Mutating a nanobody against prefoldin subunit beta

The surface covered by this nanobody brought together the two ends of its target, an archaeal prefoldin subunit beta. The N-terminal tail and the helix after it formed one part, and the C-terminal helix formed the other, with hydrophobic side chains lying among glutamines and charged residues. Every structure and effect described here was predicted by computer, and binding was never measured.

Target sequence: MQKIPPNIQHEIQQFQQMEQQYQMVAAQKQKLSIELNETTLALQELEKEADIVYKSIGSILVKTDKEELKKELGEKKENLDVRLKTLERQEQRLLEKLKNMRAKIEQMLGSAGVQAG

Starting nanobody: EVQLVESGGGLVQAGGSLRLSCAASGRTSSILIMGWFRQAPGKERTFVARILMLIGKTYYADSVKGRFTISRDNAKNTVYLQMNSLKPEDTAIYYCAALGLQPGAGLKQYWGQGTQVTVSS

Here is the predicted structure of the unmutated complex.
């Protein structure tokens, strides 16, 4: 492979850094999506007529008030919804930046005559 | 990793046409540029054509401009070289090449096995 010109090498390094940021945001988004689904399912179960409810604190289950737990999970769900929307916007911005950076690198490599491969 | 497989080579009379294909498989989403090189007997491998896979811009060696056209089918991860008005001096082994941008590893160059093109007088 031909030596890569320094200006192209810099752009590739920037692309790799941005790709790492995208992976971190995507992973956080996936984590919050799982939490949101679990919170939603728990709220659905609490709408059923259950006499006794428990919540997990570390490795133990603690008997808790059904209506207080509904409020707590409702607030958690709302918080997760907001945070997920923020991560979705950030993810979209990073994807657009990566697309533009990839196109720039492609153009620079093509114009410089670096071998295709 | 990326694997490249060429096809479409053969024997053709001067003035004739031939179409080469190169199918890519593996981590094809990393490919930025695909292209063709050729090596005549006793000569060094030389550039023929390349295409930017995202943008579609094409580049050609002066010796083939106006006669050869490179194109792509991104759905099939395949590039084509349409060779028209062939001359005996176009006789060579034609190699497909790809340049990929791998996460964490930087640029990687891939080569196919080559396909023979022979142009008779």
């Amino acid at each position: 492979m031909q030596k890569i010109p320094p200006n192209i090498q810099h752009e590739i390094q920037q692309f790799q850094q941005m790709e790492q940021q995208y992976q971190m945001v995507a992973a956080q988004k996936q984590k919050l999506s799982i939490e949101l689904n679990e919170t939603t399912l728990a709220l659905q179960e609490l709408e059923k007529e259950a006499d006794i409810v428990y919540k997990s604190i570390g490795s133990i289950l603690v008997k808790t008030d059904k209506e207080e737990l509904k409020k707590e999970l409702g607030e958690k769900k709302e918080n997760l919804d907001v945070r997920l929307k923020t991560l979705e916007r950030q993810e979209q911005r990073l994807l657009e930046k990566l697309k533009n950076m990839r196109a720039k690198i492609e153009q620079m490599l093509g114009s410089a005559g670096v071998q295709a491969g | 990793e990326v694997q490249l497989v060429e096809s479409g080579g053969g024997l053709v009379q001067a003035g004739g046409s031939l179409r080469l294909s190169c199918a890519a498989s593996g981590r094809t989403s990393s490919i930025l540029i695909m292209g063709w090189f050729r090596q005549a007997p006793g000569k060094e491998r030389t550039f023929v054509a390349r295409i930017l896979m995202l943008i579609g811009k094409t580049y050609y060696a002066d010796s083939v401009k106006g006669r050869f056209t490179i194109s792509r089918d991104n759905a099939k991860n395949t590039v084509y070289l349409q060779m028209n008005s062939l001359k005996p001096e176009d006789t060579a082994i034609y190699y497909c090449a790809a340049l990929g941008l791998q996460p964490g590893a930087g640029l990687k160059q891939y080569w196919g096995q080559g396909t023979q093109v022979t142009v008779s007088s």

Residues are numbered sequentially along each chain, not by an antibody scheme. All mutations were in the binder's three CDR loops, and each trial was built on and compared with the running best.

1. S30A/Y59W, in CDR1 and CDR2, left the modelled interaction about as strong as before. Binder position 30 only grazed target R102 with either side chain. Y59 had rested on target G110 and S111 and hydrogen-bonded to the serine, whereas tryptophan kept only the G110 contact. New framework contacts with the target's C-terminal end may have offset the loss. The starting design remained the running best.

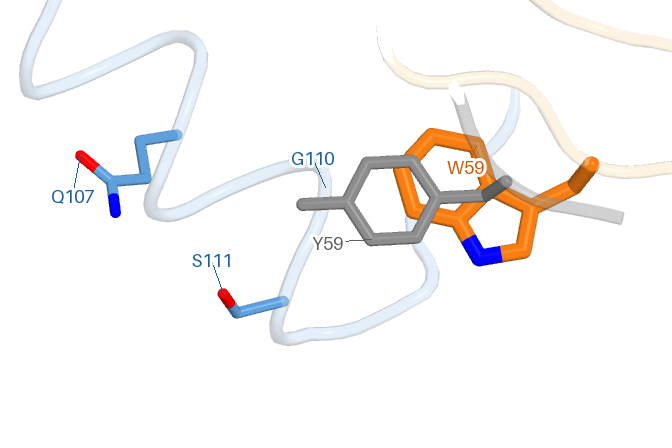
Y59W beside target Q107, G110 and S111, with the old side chain gray, the new one orange and target residues blue. Here and below, any dashes link polar atoms that lie close in one sampled model; the description keeps to bonds found in a majority of the models.

2. R50F/Q102T/Y110F weakened the modelled interaction, and no reliable pose emerged. Binder Q102 and Y110, in CDR3, had made no steady target contact. R50, in CDR2, had hydrogen-bonded to the backbone of target G110, which phenylalanine cannot do. That made R50F the likeliest cause, though it was not tested alone.

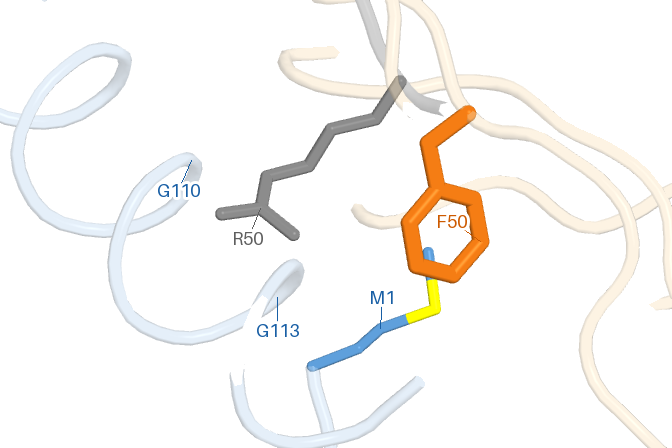
R50F with target M1, G110 and G113.

3. With M53Q/Y59F/L101R, the modelled interaction got weaker and the binder's placement became uncertain. In CDR2, M53 had bonded to target E106 through its backbone, and Y59F removed the hydroxyl available to target S111. In CDR3, L101 had packed against target F15 and I105. Putting a charge on that hydrophobic patch was plausibly the costliest change.

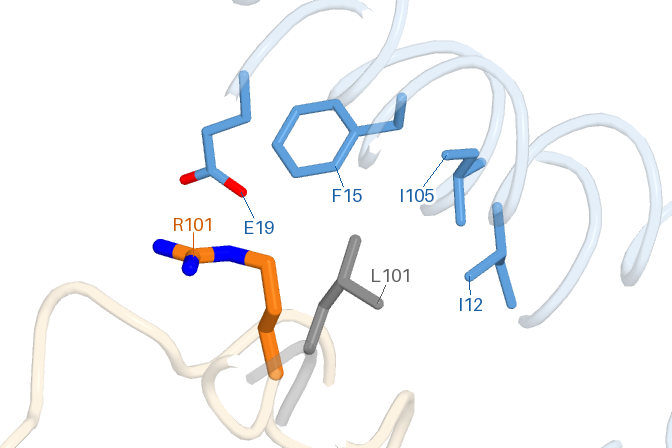
L101R laid onto the earlier pose, with target I12, F15, E19 and I105.

4. S29G/I33P/L99W made no real difference to the modelled interaction and was not kept. In CDR1, glycine preserved the backbone hydrogen bond from position 29 to target R102, while P33 retained target L109 and also reached E106. In CDR3, W99 kept target L109 but exchanged M1 and A116 for V114. The contacts seemed to have been rearranged without net gain.

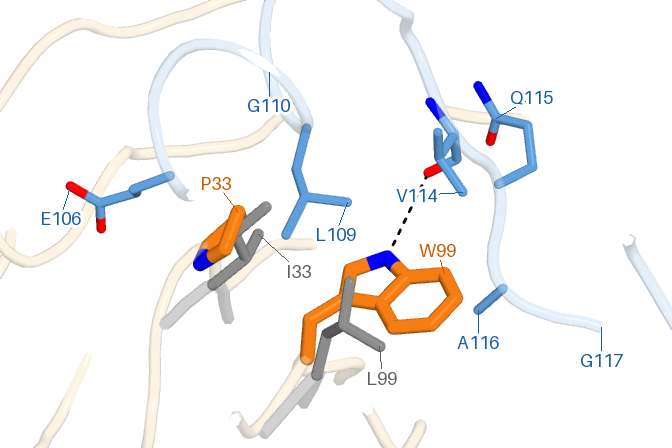
L99W and I33P with target residues including E106, L109, V114 and A116.

5. A105G, in CDR3, strengthened the modelled interaction and became the running best. Alanine had brushed target Q16, and glycine brushed both I12 and Q16. Elsewhere, binder L54 gained contact with target R102 and two hydrogen bonds disappeared, so the contacts did not readily explain the improvement. Removing the methyl group may have let the loop settle more easily against the N-terminal helix.

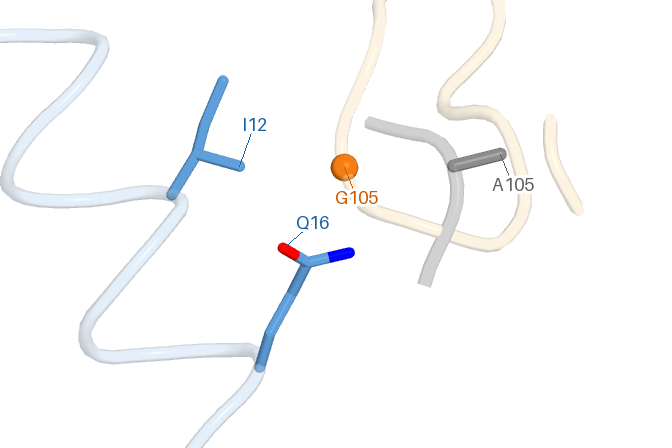
A105G beside target I12 and Q16.

6. L54D/L101N/L107M made the modelled interaction much weaker, leaving no dependable pose. In CDR2, L54 had lain on target R102 and A103, with its backbone bonded to E106, a carboxylate that aspartate might repel. In CDR3, L101 had covered target I12 and F15, and L107 had covered I4, I12 and L109. Polar asparagine probably suited this greasy surface poorly, but the three effects could not be separated.

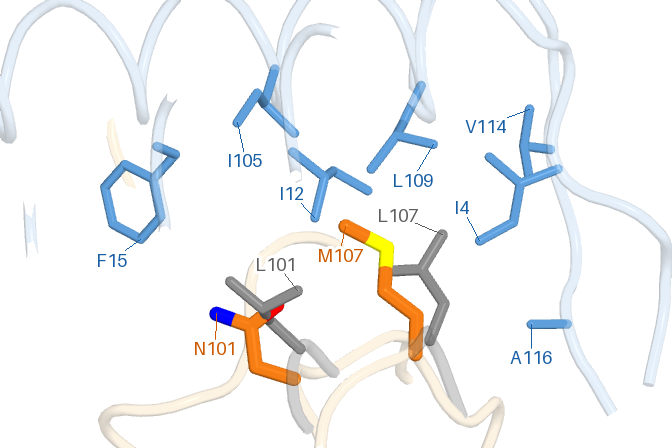
L107M and L101N laid onto the earlier pose, with target residues including I4, I12, F15 and L109.

7. After L54H/L101M/Q109R, the modelled interaction was stronger, and all three mutations were carried forward. H54, in CDR2, kept the backbone bond to target E106 and added side-chain hydrogen bonds to R102 and E106, something leucine cannot offer. M101 preserved the hydrophobic packing on target I12 and F15. Binder R109, also in CDR3, moved its hydrogen bond from the backbone of target A116 to that of G117 and reached Q2. Histidine's new bonds were an appealing explanation, although no mutation was isolated.

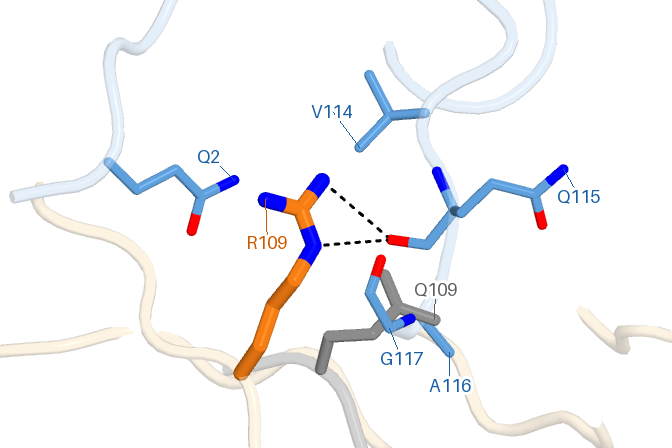
Q109R with target Q2 and V114 through G117.

8. M53W/L99W strengthened the modelled interaction and gave a new running best. Position 53, in CDR2, only skimmed target E106 before and after. In CDR3, L99 had packed on target L109 and A116, whereas W99 lay against Q2 and V114 and hydrogen-bonded to Q2, linking the two ends of the target. L99W had brought no net gain in trial 4, where that bond was absent, so any benefit may have depended on the surrounding residues.

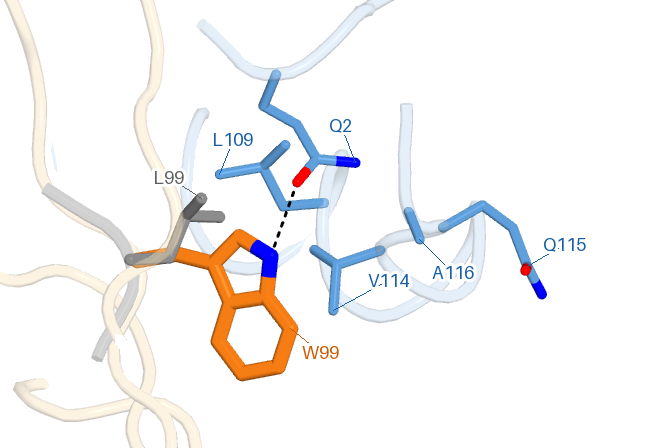
L99W with target Q2, L109, V114, Q115 and A116.

9. I55V/Y59R/G106L also yielded a stronger modelled interaction and replaced the running best. In CDR2, V55 kept isoleucine's packing on target A103, E106 and Q107 and its backbone bond to E106. R59 gave up tyrosine's packing on target G110, and L106, in CDR3, only grazed target M1, Q9 and I12. The mutated side chains explained little, and the gain may have been indirect: binder W53 acquired a backbone bond to target E106, while R50 and W99 came to rest on target Q115.

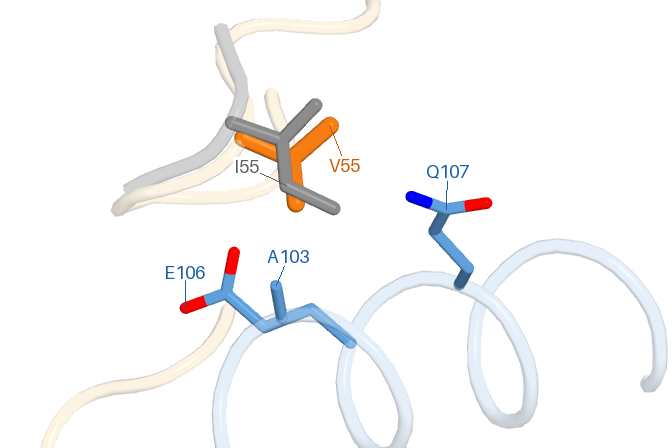
I55V beside target A103, E106 and Q107.

10. The mutations V55A/P103V/G105S sharply weakened the modelled interaction, and no pose could be trusted. Alanine offered less surface than binder V55 for packing on target A103, E106 and Q107. In CDR3, P103 had hardly touched the target, but G105 had hydrogen-bonded to target Q16 through its backbone. Replacing both a proline and a glycine could have changed the loop's preferred shape.

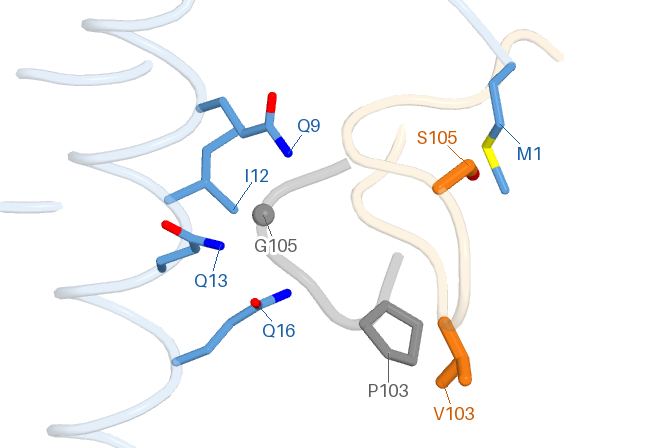
G105S and P103V laid onto the earlier pose, with target M1, Q9, I12, Q13 and Q16.

11. L32K/I33Y, in CDR1, left the modelled interaction far weaker and the pose unresolved. Binder L32 had fitted against target R102, E106 and L109, and I33 had shared the contact with L109. Lysine brought a positive charge near the target arginine, while tyrosine added bulk. Either could have disturbed this aliphatic packing.

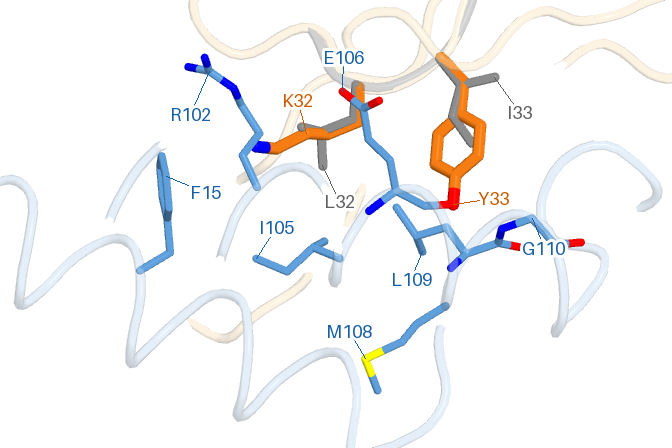
I33Y and L32K laid onto the earlier pose, with target residues including R102, I105, E106 and L109.

12. With L32F/G105I/L107R, the modelled interaction weakened greatly, and the binder had no convincing placement. Phenylalanine enlarged the CDR1 residue facing target R102, E106 and L109, and isoleucine put a branched side chain where CDR3 met target Q16. Binder L107 had packed on target Q2, I4 and L109, with a backbone-to-backbone hydrogen bond to Q2. Arginine was probably ill suited to that largely hydrophobic spot, though all three mutations were suspects.

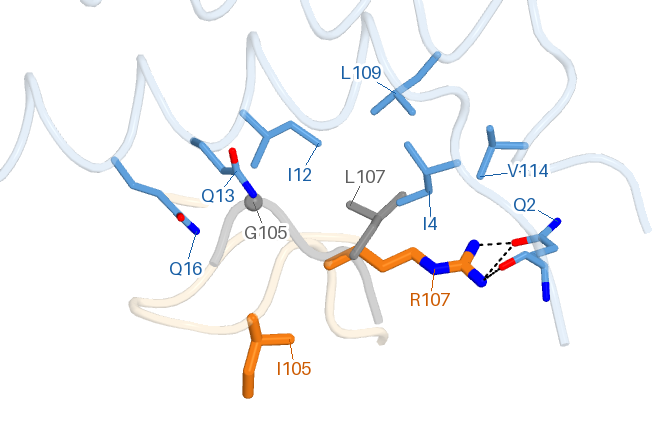
L107R and G105I with target residues including Q2, I4, I12, Q16 and L109.

13. G105S/L106N/L107T, all in CDR3, produced a much weaker modelled interaction. S105 kept the backbone bond to target Q16 and added packing on Q9, I12 and Q13, and N106 packed on target M1. However, T107 retained only target I4, losing L109 and both the packing and the bond with Q2. Binder W99 also lost its bond to target Q2, and G104 its backbone bonds to target Q9 and Q13. The new packing apparently could not replace this hydrogen-bond network.

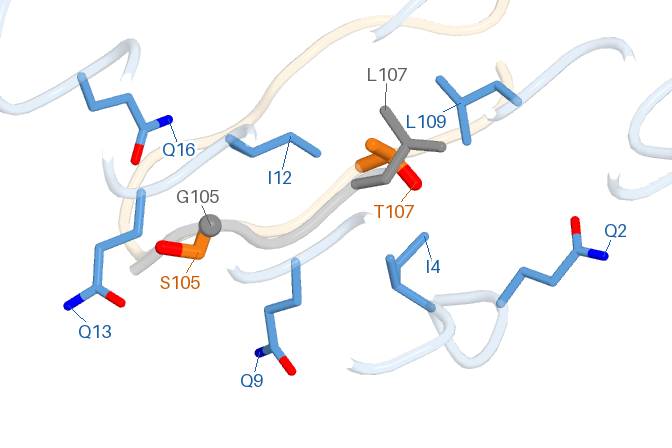
G105S and L107T with target Q2, I4, Q9, I12, Q13, Q16 and L109.

14. L32S/L52N/P103Y weakened the modelled interaction severely, with no credible pose. Binder L32 in CDR1 and L52 in CDR2 had both packed on target E106, and L32 on R102 and L109 too. Charged side chains have nonpolar stems, which serine and asparagine would probably cover less well than leucine. Tyrosine in place of P103, near target Q16, may also have reshaped CDR3.

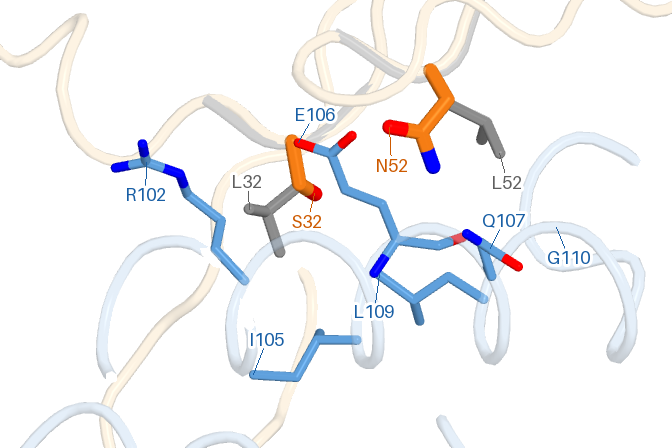
L32S and L52N laid onto the earlier pose, with target residues including R102, E106 and L109.

15. Q102I, in CDR3, left the modelled interaction essentially unchanged, and the running best stood. Like glutamine, isoleucine packed on target M1 and bonded to target Q16 through its backbone, suggesting that the side-chain amide was dispensable. Binder G104 lost its bond to target Q9, and K108 its contact with target M1, at no evident cost.

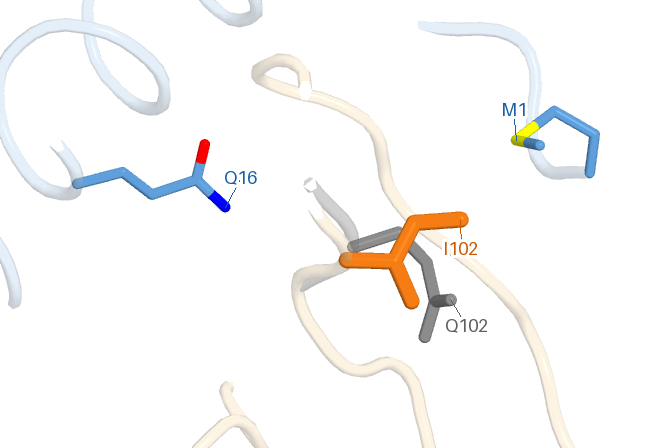
Q102I beside target M1 and Q16.

16. L32R/G105E made the modelled interaction far weaker, and no pose was assured. Arginine replaced the CDR1 leucine beside target R102 and L109, risking charge repulsion and poorer packing. Glutamate placed a large charged group where binder G105 had bonded to target Q16, possibly crowding the helix.

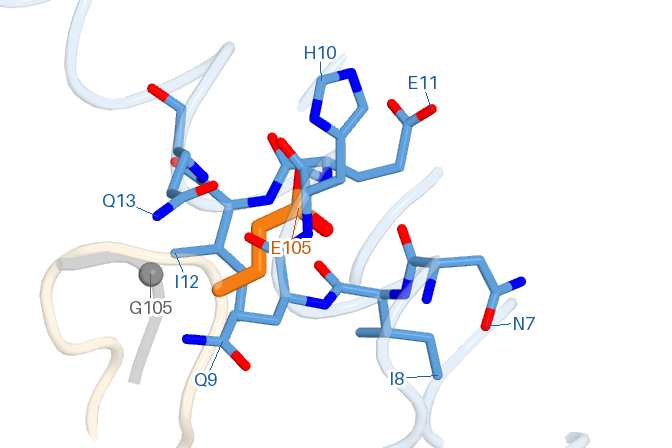
G105E laid onto the earlier pose, with target N7 through Q13.

17. For L32R/V55F, the modelled interaction was much weaker and the pose again uncertain. Phenylalanine may have been too bulky for the CDR2 site on target A103, E106 and Q107, which had accepted isoleucine and valine. Every replacement of binder L32 had accompanied a large predicted loss, pointing to its packing as important, although none was made alone.

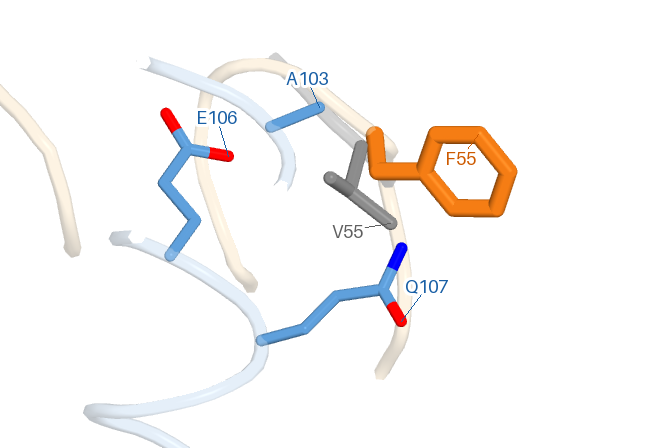
V55F laid onto the earlier pose, with target A103, E106 and Q107.

The best design overall came from trial 9 and carried M53W/L54H/I55V/Y59R/L99W/L101M/A105G/G106L/Q109R. Its modelled interaction was much stronger than that of the starting design, and its interface was predicted with confidence.

Final nanobody: EVQLVESGGGLVQAGGSLRLSCAASGRTSSILIMGWFRQAPGKERTFVARILWHVGKTRYADSVKGRFTISRDNAKNTVYLQMNSLKPEDTAIYYCAAWGMQPGGLLKRYWGQGTQVTVSS

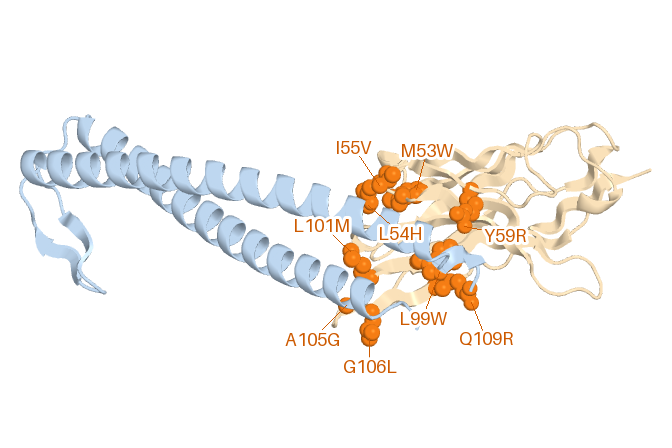
The final complex, with the target pale blue, the binder pale orange and side chains that differ from the start as orange spheres.

On the target's C-terminal helix, the predictions favored leucine at binder position 32 and aliphatic side chains at 33, 52 and 55, covering target R102, A103, E106, Q107 and L109. Target E106 was a hub for backbone hydrogen bonds from binder positions 53 to 55, and histidine at 54 could bond to both it and R102. Near the target's termini, the favored residues were methionine or leucine at binder 101 against I12 and F15, leucine at 107 against Q2, I4 and L109, and tryptophan at 99 against Q2 and Q115, with R50 also on Q115. Glycine was preferred at binder 105, where the CDR3 backbone bonded to target Q9, Q13 and Q16. Binder positions 59 and 102 appeared more tolerant. The predictions argued against charged or small polar residues at binder 32, 101 and 107, and against adding a side chain at 105, though most of that evidence came from combined mutations.